Tuning an antibody against phage tail assembly chaperone G

How does an antibody grip a surface where opposite charges sit side by side? This site on phage tail assembly chaperone G, from Bacillaceae, consists mostly of strands and loops in which lysines and glutamates mingle with a few nonpolar side chains. Water already suits the charged groups well, so a binder has to compensate for any water it displaces.

The target sequence is: MNNMKVTLEINKKEKQFIAPSIKARAFRRALELNAKLDFENLTVDDLDTLTGFVCEVYGNQFTVDDLYDGLPAAEFLPTLTDTMTAIVSGVGGAEGNEGNDQGK

The starting heavy and light variable domains are: VH: QITLKESGPTLVKPTQTLTLTCTVSGFSLTEYGVHWIRQPPGKALEWLGVILRTGDTDYNAAFMSRLTITKDNSKNQVVLTMNNMDPVDTATYYCARTDLDIQAFAYWGQGTLVTVSS VL: DIQMTQSPSSLSASVGDRVTITCKASQDINNELAWYQQKPGKAPKLLIYDASSRYTGVPDRFSGSGYGTDFTFTISSLQPEDIATYFCQQYYDVNYTFGQGTKLEIK

The predicted pose of the binder on its target:
Amino acid sequence: MNNMKVTLEINKKEKQFIAPSIKARAFRRALELNAKLDFENLTVDDLDTLTGFVCEVYGNQFTVDDLYDGLPAAEFLPTLTDTMTAIVSGVGGAEGNEGNDQGK
Amino acid sequence: QITLKESGPTLVKPTQTLTLTCTVSGFSLTEYGVHWIRQPPGKALEWLGVILRTGDTDYNAAFMSRLTITKDNSKNQVVLTMNNMDPVDTATYYCARTDLDIQAFAYWGQGTLVTVSS
Amino acid sequence: DIQMTQSPSSLSASVGDRVTITCKASQDINNELAWYQQKPGKAPKLLIYDASSRYTGVPDRFSGSGYGTDFTFTISSLQPEDIATYFCQQYYDVNYTFGQGTKLEIK
């Protein structure tokens, strides 16, 4: 629920990364991106922006290229959007919603 | 209580196909890859291959022409198939798993000795 | 393939002795090296990862050091239960390779 983590294939190894504590700047940036991007009509530049933001949220433990190359195509966009959703709606571990977002 | 356990025949004749099953408990095959590693008697461990959480495989080049690793996520089973067995393939066969943040093999099955002889 | 060469191949020591085993990689592997203990008839047990980090539950008499190509594993005060074969392993490259082992015996 507050466990932001991602498993990437890097050099044919499965590596898990844990996002550090989310600071207010990341929250502010997530709100800004959520307001500016059209998630139904994402361009490649928009994906690069979201992917770069996710890398920053994870403390740059991996690169944008690591993220693009390390996820199956079917998991890529959900990974970006789940990260955004967790930051905006789940900041601080408060869970004033439907109990659990994806696999209650 | 993460566990892995190898099962299958302990005696195989030369040229036959070996099939070993690794049954896992305490973790999901959708989250972790499983490796096969063998140890000939009195010799170093040899990595054979891996099946990743995604189902993608990677094999040691020395064995790749004879190896297939498959899995069934719902049965918690990983299957090693090795064709054209030879007496030099006599070894203890292990399945093993890393912790994803610790890339070394933290969890091993007990191993199963497979003897290849006529 | 990255070759892992251990030294010595066997070693006899007394309880309480400091024991040192070395492992040399044929190329730079950063710190991506593990040490295992294997007792007869048993699977390997992970002791050290990332060259110097003790795995959970491993006694602090076991330690490791090194970076690059030269690595050292130390038992600071040998105990009777430490009779085993010890292996290094690199995981820098996905074609994982293991040292040939060092058989440790008690005098």
């Amino acid at each position: 629920m507050n466990n932001m983590k991602v498993t990437l294939e890097i050099n044919k190894k499965e590596k898990q990364f844990i996002a550090p504590s989310i600071k207010a700047r990341a929250f502010r940036r997530a709100l800004e991106l959520n307001a500016k991007l059209d998630f139904e009509n994402l361009t490649v530049d928009d994906l690069d922006t979201l992917t770069g933001f996710v890398c920053e949220v994870y403390g740059n433990q991996f690169t944008v290229d690591d993220l693009y190359d390390g996820l199956p195509a079917a998991e890529f966009l959900p990974t970006l959007t789940d990260t955004m959703t967790a930051i905006v709606s789940g900041v601080g571990g408060a869970e004033g919603n439907e109990g659990n977002d994806q696999g209650k | 209580q993460i566990t892995l356990k190898e099962s299958g025949p302990t005696l195989v004749k030369p040229t036959q196909t070996l099939t070993l099953t690794c049954t896992v408990s305490g973790f999901s095959l959708t989250e972790y890859g499983v490796h096969w590693i063998r140890q000939p008697p009195g010799k170093a461990l040899e990595w054979l291959g891996v099946i990743l959480r995604t189902g993608d495989t990677d094999y040691n080049a020395a064995f790749m022409s004879r190896l297939t690793i498959t899995k069934d996520n719902s049965k918690n089973q990983v299957v090693l198939t090795m064709n054209n067995m030879d007496p030099v393939d006599t070894a203890t066969y292990y399945c093993a798993r890393t912790d994803l943040d610790i890339q070394a093999f933290a969890y091993w099955g007990q191993g199963t000795l497979v003897t290849v002889s006529s | 393939d990255i070759q892992m060469t251990q030294s010595p191949s066997s070693l006899s020591a007394s309880v309480g002795d400091r024991v040192t085993i070395t492992c040399k990689a044929s190329q730079d592997i950063n710190n991506e090296l593990a040490w295992y203990q294997q007792k007869p008839g048993k699977a390997p047990k992970l002791l050290i990862y990332d060259a110097s980090s003790r795995y959970t539950g491993v006694p602090d008499r076991f330690s490791g050091s090194g970076y690059g190509t030269d690595f050292t594993f130390t038992i600071s005060s040998l105990q009777p239960e430490d009779i085993a074969t010890y292996f290094c392993q690199q995981y820098y490259d996905v074609n994982y390779t293991f040292g040939q082992g060092t058989k440790l015996e008690i005098k």

Every structure and binding outcome here is a computed prediction, and none is measured. Numbering runs sequentially along each chain shown and follows no antibody scheme. Antibody residues are marked heavy or light, and each candidate is compared with the current lead, initially the starting design.

Is heavy Leu100→Asn predicted to be beneficial, detrimental or neutral?

Result: Neutral, and the starting design remains the lead. In CDR-H3, the leucine rests against target Glu14 and Gln16, whereas asparagine only grazes Gln16. Losing that packing costs little, which suggests that this side chain is not a major support in the starting design.

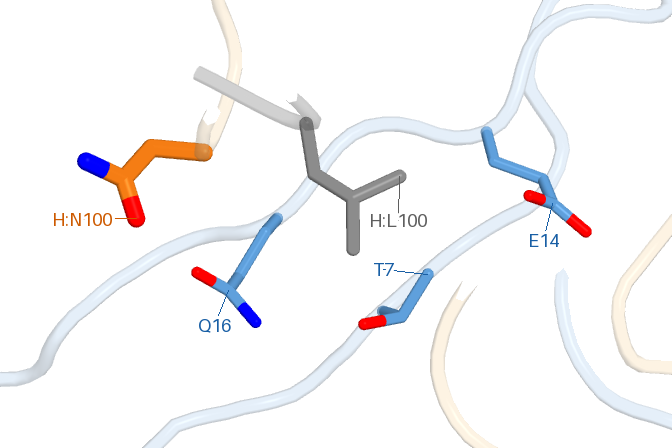
Heavy Leu100→Asn, with the old side chain in gray, the new one in orange, and target Thr7, Glu14 and Gln16 in blue. Only one of the repeated predictions is pictured each time, with dashes for its possible hydrogen bonds; the discussion ignores those that don't recur across predictions.

Does light Tyr91→Glu raise, lower or preserve predicted binding?

Result: It raises it, and the change is carried forward. This CDR-L3 position makes a backbone hydrogen bond to target Lys13 with either side chain. Elsewhere, heavy Tyr32 gains a hydrogen bond to target Gln16, while heavy Leu100 pairs its backbone with that of Gln16 and shifts its packing from target Glu14 and Gln16 to Ile18. The benefit may come from these adjustments, since no salt bridge appears at the new glutamate.

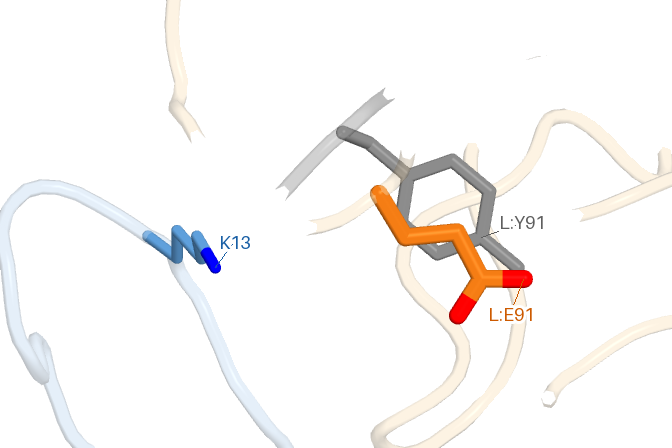
Light Tyr91→Glu beside target Lys13.

Would you expect a gain, a loss or a wash from heavy Asp58→Tyr?

Result: A predicted gain, and this candidate becomes the lead. The aspartate in CDR-H2 scarcely reaches target Lys12. Tyrosine lies against both Lys12 and target Glu9 and hydrogen bonds to the latter, while light Val94 picks up packing against target Lys13. A ring tipped with a hydroxyl plausibly suits this spot because it can cover the carbon stems of charged side chains while offering a polar partner.

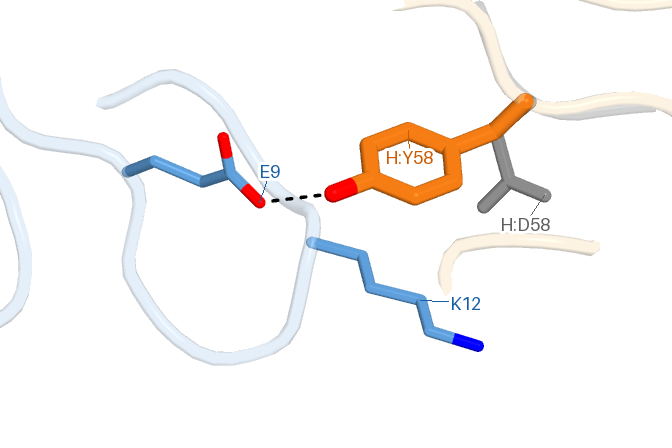
Heavy Asp58→Tyr with target Glu9 and Lys12.

Which label fits heavy Asp101→Ile: beneficial, detrimental or neutral?

Result: Beneficial in the model, so it joins the two changes already kept. The CDR-H3 aspartate touches target Lys15 and shares a backbone hydrogen bond with target Gln16. Isoleucine instead packs against target Gln16 and Ile18. Heavy Leu100 moves from Ile18 back to target Glu14 and Gln16, heavy Tyr32 loses its hydrogen bond, and heavy Arg53 loses packing against target Thr7. Matching a branched hydrocarbon to the nonpolar Ile18 may outweigh those losses.

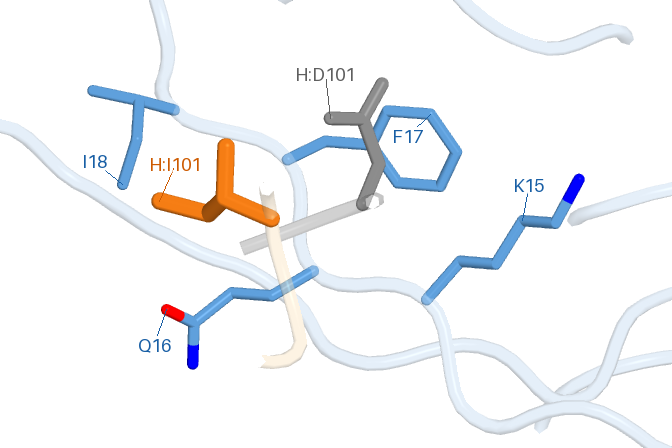
Heavy Asp101→Ile with target Lys15, Gln16, Phe17 and Ile18.

Will heavy Gly33→Asp raise, lower or preserve binding in the model?

Result: It lowers it sharply, and the lead keeps glycine. This CDR-H1 residue hydrogen bonds through its backbone to target Glu14. The aspartate variant cannot be placed reliably on the target, so its contacts are unknown. One reasonable inference is that adding an acidic side chain so near Glu14 causes crowding, repulsion or both.

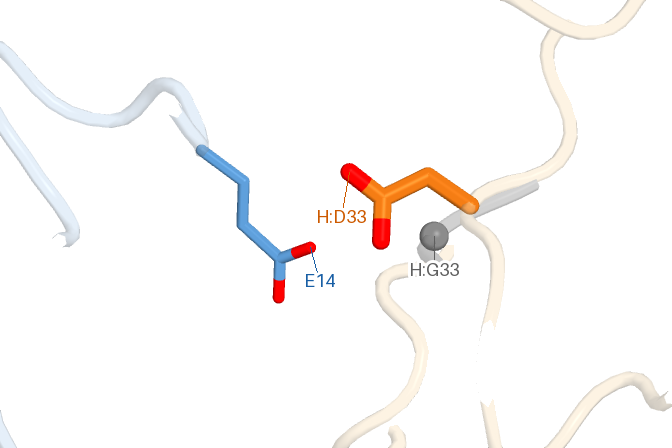
Heavy Gly33→Asp with target Glu14.

Is light Glu91→Arg a gain, a loss or a wash?

Result: A predicted wash, so glutamate stays. The backbone hydrogen bond to target Lys13 survives, although arginine puts a positive charge near that lysine. Because reversing the charge matters so little, attraction to Lys13 is unlikely to explain the earlier benefit of replacing tyrosine here.

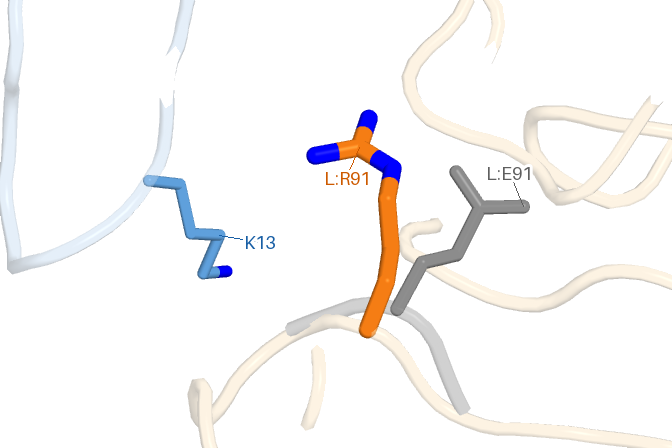
Light Glu91→Arg beside target Lys13.

Would you call heavy Tyr32→Arg beneficial, detrimental or neutral?

Result: Detrimental to predicted binding, and it is set aside. In the current lead, this CDR-H1 tyrosine only brushes target Glu14 and Gln16. Arginine reaches the target's C-terminal tail, making a hydrogen bond to the Gly99 backbone and a salt bridge with target Asp101, but it also approaches the positive target Lys5. Target Asp101 additionally pairs with heavy Arg97 and presses against the negative heavy Asp99. Those like-charge encounters, or the cost of pinning a probably flexible tail, may exceed what the new bonds provide.

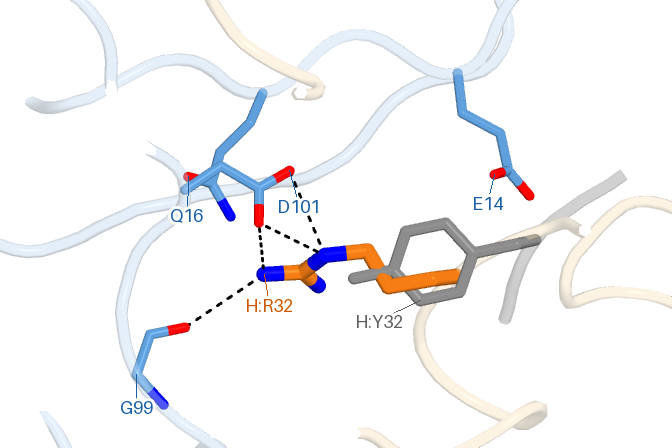
Heavy Tyr32→Arg with target Glu14, Gln16, Gly99 and Asp101.

Does predicted binding rise, fall or hold with heavy Arg53→Ala?

Result: It falls, and arginine stays. From CDR-H2, the arginine hydrogen bonds to the backbone of target Thr7, lies along target Glu14 and forms a salt bridge with target Glu75 in a helix. Its own backbone also bonds to Glu14, the only contact that alanine retains. Neighboring heavy Thr54 loses its contact with target Pro72 as well, so the long side chain appears to tie several parts of the site together.

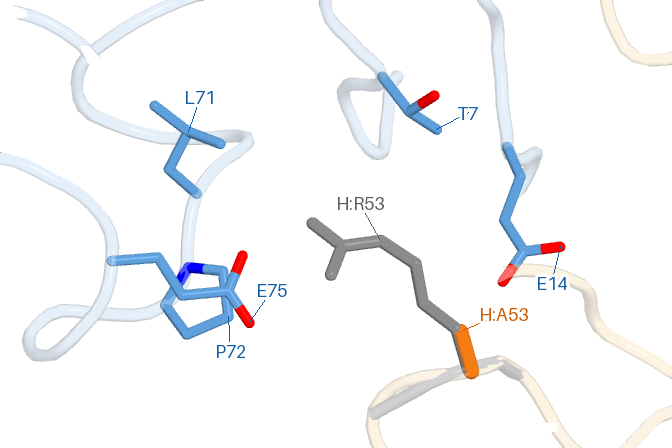
Heavy Arg53→Ala with target Thr7, Glu14, Leu71, Pro72 and Glu75.

What does heavy Leu52→Ala bring: a gain, a loss or a wash?

Result: A predicted loss, leaving the lead unchanged. This CDR-H2 leucine spans target Glu9 and Glu14, while alanine reaches only Glu14. A salt bridge appears between light Glu32 and target Lys13 without rescuing the candidate. Nonpolar bulk seems useful even between two acidic residues, probably because it covers their methylene groups.

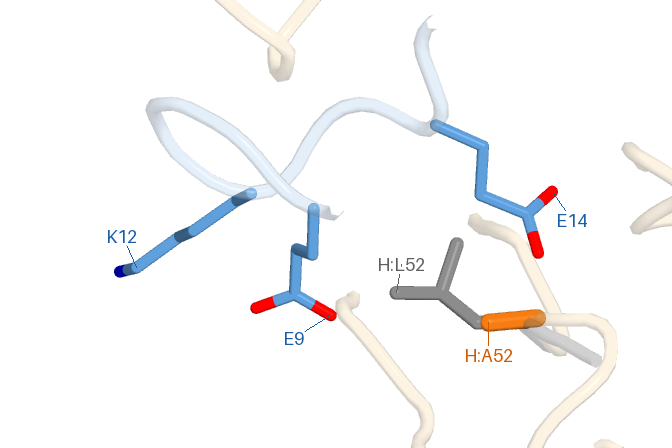
Heavy Leu52→Ala with target Glu9, Lys12 and Glu14.

Is heavy Tyr58→Met beneficial, detrimental or neutral?

Result: Detrimental in the model, so tyrosine is retained. Methionine still rests on target Lys12 but gives up both the hydrogen bond and the packing with target Glu9. Heavy Leu52 loses touch with Glu9 too. A flexible nonpolar chain apparently does only part of the tyrosine's job.

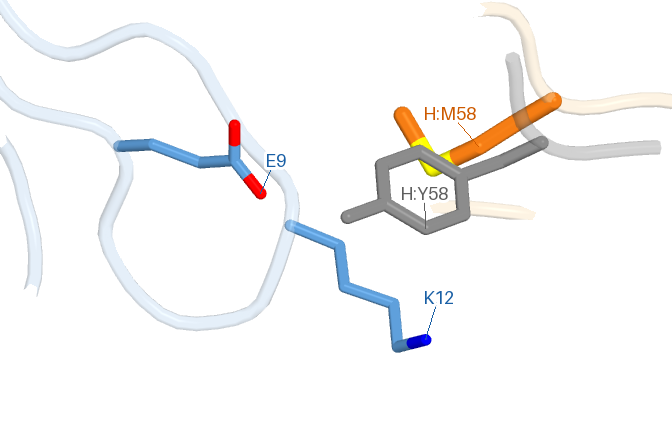
Heavy Tyr58→Met with target Glu9 and Lys12.

Does heavy Arg53→Ile raise, lower or preserve computed binding?

Result: It lowers it greatly, and the lead stands. Isoleucine packs against target Thr7, Leu8 and Glu14 and keeps the backbone bond to Glu14, but the Thr7 hydrogen bond and Glu75 salt bridge disappear. Its neighbors shift: heavy Thr54 leaves target Pro72 to bond with target Glu9, and heavy Leu52 meets target Lys12. Heavy Tyr58 stops packing against Glu9, and heavy Leu100 loses its backbone bond to target Gln16. The added contacts seem a poor substitute for arginine's polar ones.

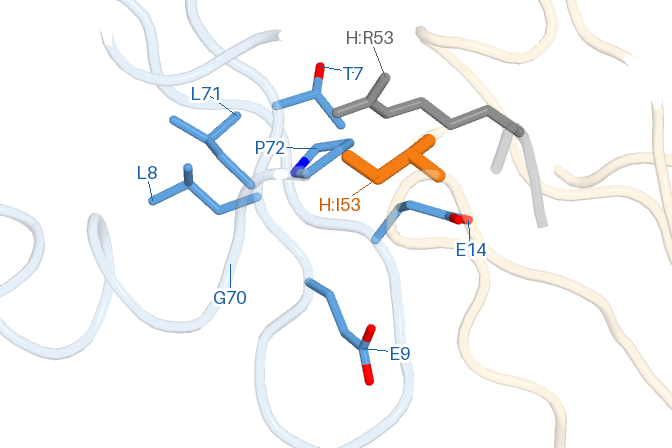
Heavy Arg53→Ile with target Thr7, Leu8, Glu9, Glu14, Gly70, Leu71 and Pro72.

Gain, loss or wash for heavy Ile101→His?

Result: A predicted loss, and isoleucine stays. Histidine makes only glancing contact with target Gln16 and none with target Ile18, where isoleucine packs against both. Light Glu32 again gains a salt bridge to target Lys13. The flat, more polar ring probably fits this patch less well than a branched hydrocarbon does.

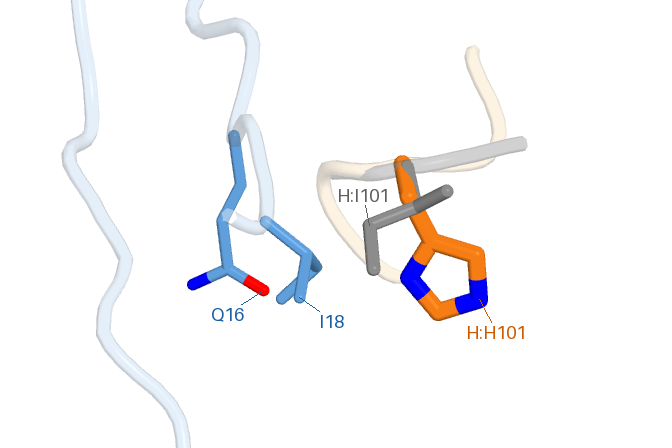
Heavy Ile101→His with target Gln16 and Ile18.

How would you label heavy Gln103→Tyr: beneficial, detrimental or neutral?

Result: Detrimental by prediction, so it is not kept. The CDR-H3 glutamine hydrogen bonds to the backbone of target Glu14 and leans on target Lys15. Tyrosine preserves only the Lys15 contact. The missing hydrogen bond is the likely cost, and a gained salt bridge from light Glu32 to target Lys13 does not cover it.

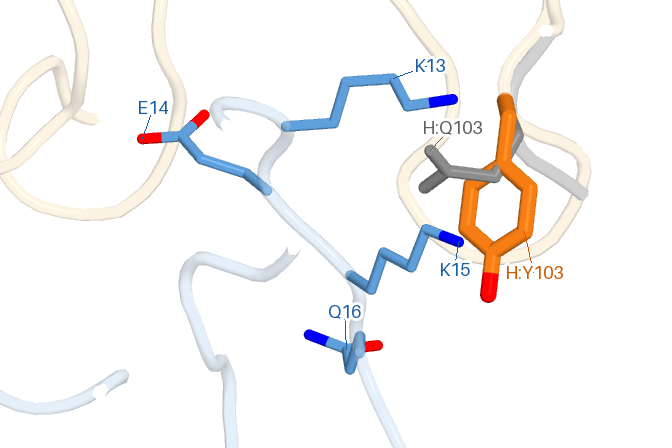
Heavy Gln103→Tyr with target Lys13, Glu14, Lys15 and Gln16.

Is heavy Tyr58→Arg expected to raise, lower or preserve binding?

Result: It lowers predicted binding, and the lead keeps tyrosine. Arginine forms a salt bridge with target Glu9, and light Glu32 forms another with target Lys13. However, the ring's packing against target Glu9 and Lys12 is gone, as is the contact between heavy Leu52 and Glu9. A close fit with a hydrogen bond appears to be worth more here than a charge pair.

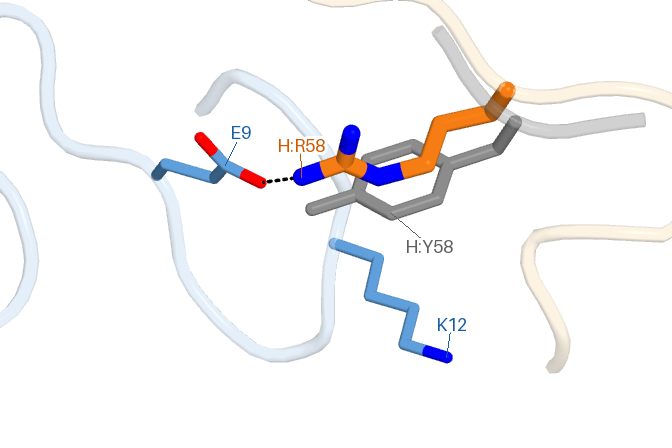
Heavy Tyr58→Arg with target Glu9 and Lys12.

Does heavy Arg53→Asn come out as a gain, a loss or a wash?

Result: A large predicted loss, so arginine remains. Asparagine keeps the backbone bond and packing with target Glu14 but makes neither link to target Thr7 nor to Glu75. Polarity alone seems insufficient without arginine's reach and charge. The contacts do not explain why asparagine is more costly than alanine.

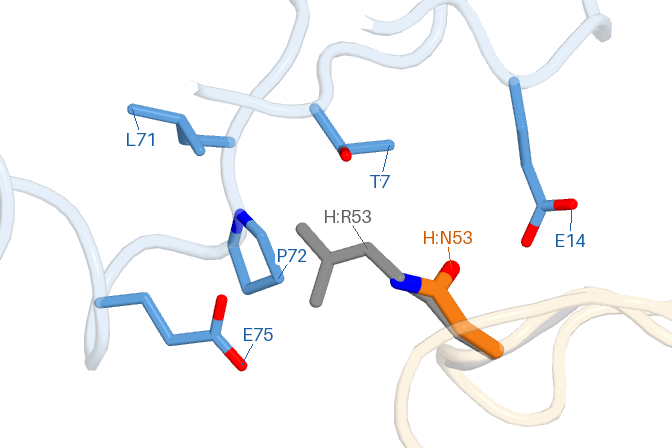
Heavy Arg53→Asn with target Thr7, Glu14, Leu71, Pro72 and Glu75.

The best design overall carries light Tyr91→Glu + heavy Asp58→Tyr + heavy Asp101→Ile. It is predicted to bind far better than the start, and its interface is modelled with confidence.

Its sequence is: VH: QITLKESGPTLVKPTQTLTLTCTVSGFSLTEYGVHWIRQPPGKALEWLGVILRTGDTYYNAAFMSRLTITKDNSKNQVVLTMNNMDPVDTATYYCARTDLIIQAFAYWGQGTLVTVSS VL: DIQMTQSPSSLSASVGDRVTITCKASQDINNELAWYQQKPGKAPKLLIYDASSRYTGVPDRFSGSGYGTDFTFTISSLQPEDIATYFCQQEYDVNYTFGQGTKLEIK

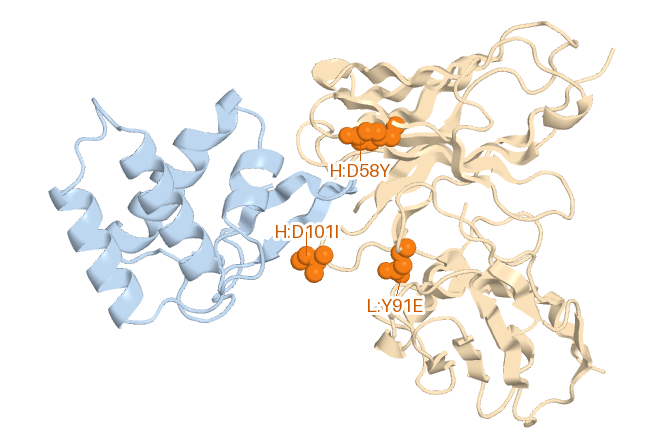
The whole final complex, with the target in pale blue, the antibody in pale orange and the side chains that differ from the start as orange spheres.

What, then, does this target want from a binder? The predictions favor a CDR-H2 that combines reach with close packing: arginine at heavy 53 to link target Thr7, Glu14 and Glu75, leucine at heavy 52 across target Glu9 and Glu14, and tyrosine at heavy 58 against target Glu9 and Lys12. In CDR-H3, they favor a branched nonpolar side chain at heavy 101 beside target Ile18, and glutamine at heavy 103 to bond with the target backbone. Glycine at heavy 33 and tyrosine at heavy 32 each fare better than the charged replacement tried.

Light 91 contacts the target through its backbone and does similarly with glutamate or arginine, with glutamate preferred to tyrosine. Heavy 100 tolerates asparagine, at least in the starting design. The predictions argue against crowding target Glu14 with an acid, shortening heavy 52 or 53, and giving up snug packing for an extra salt bridge, however inviting this charged surface makes one look.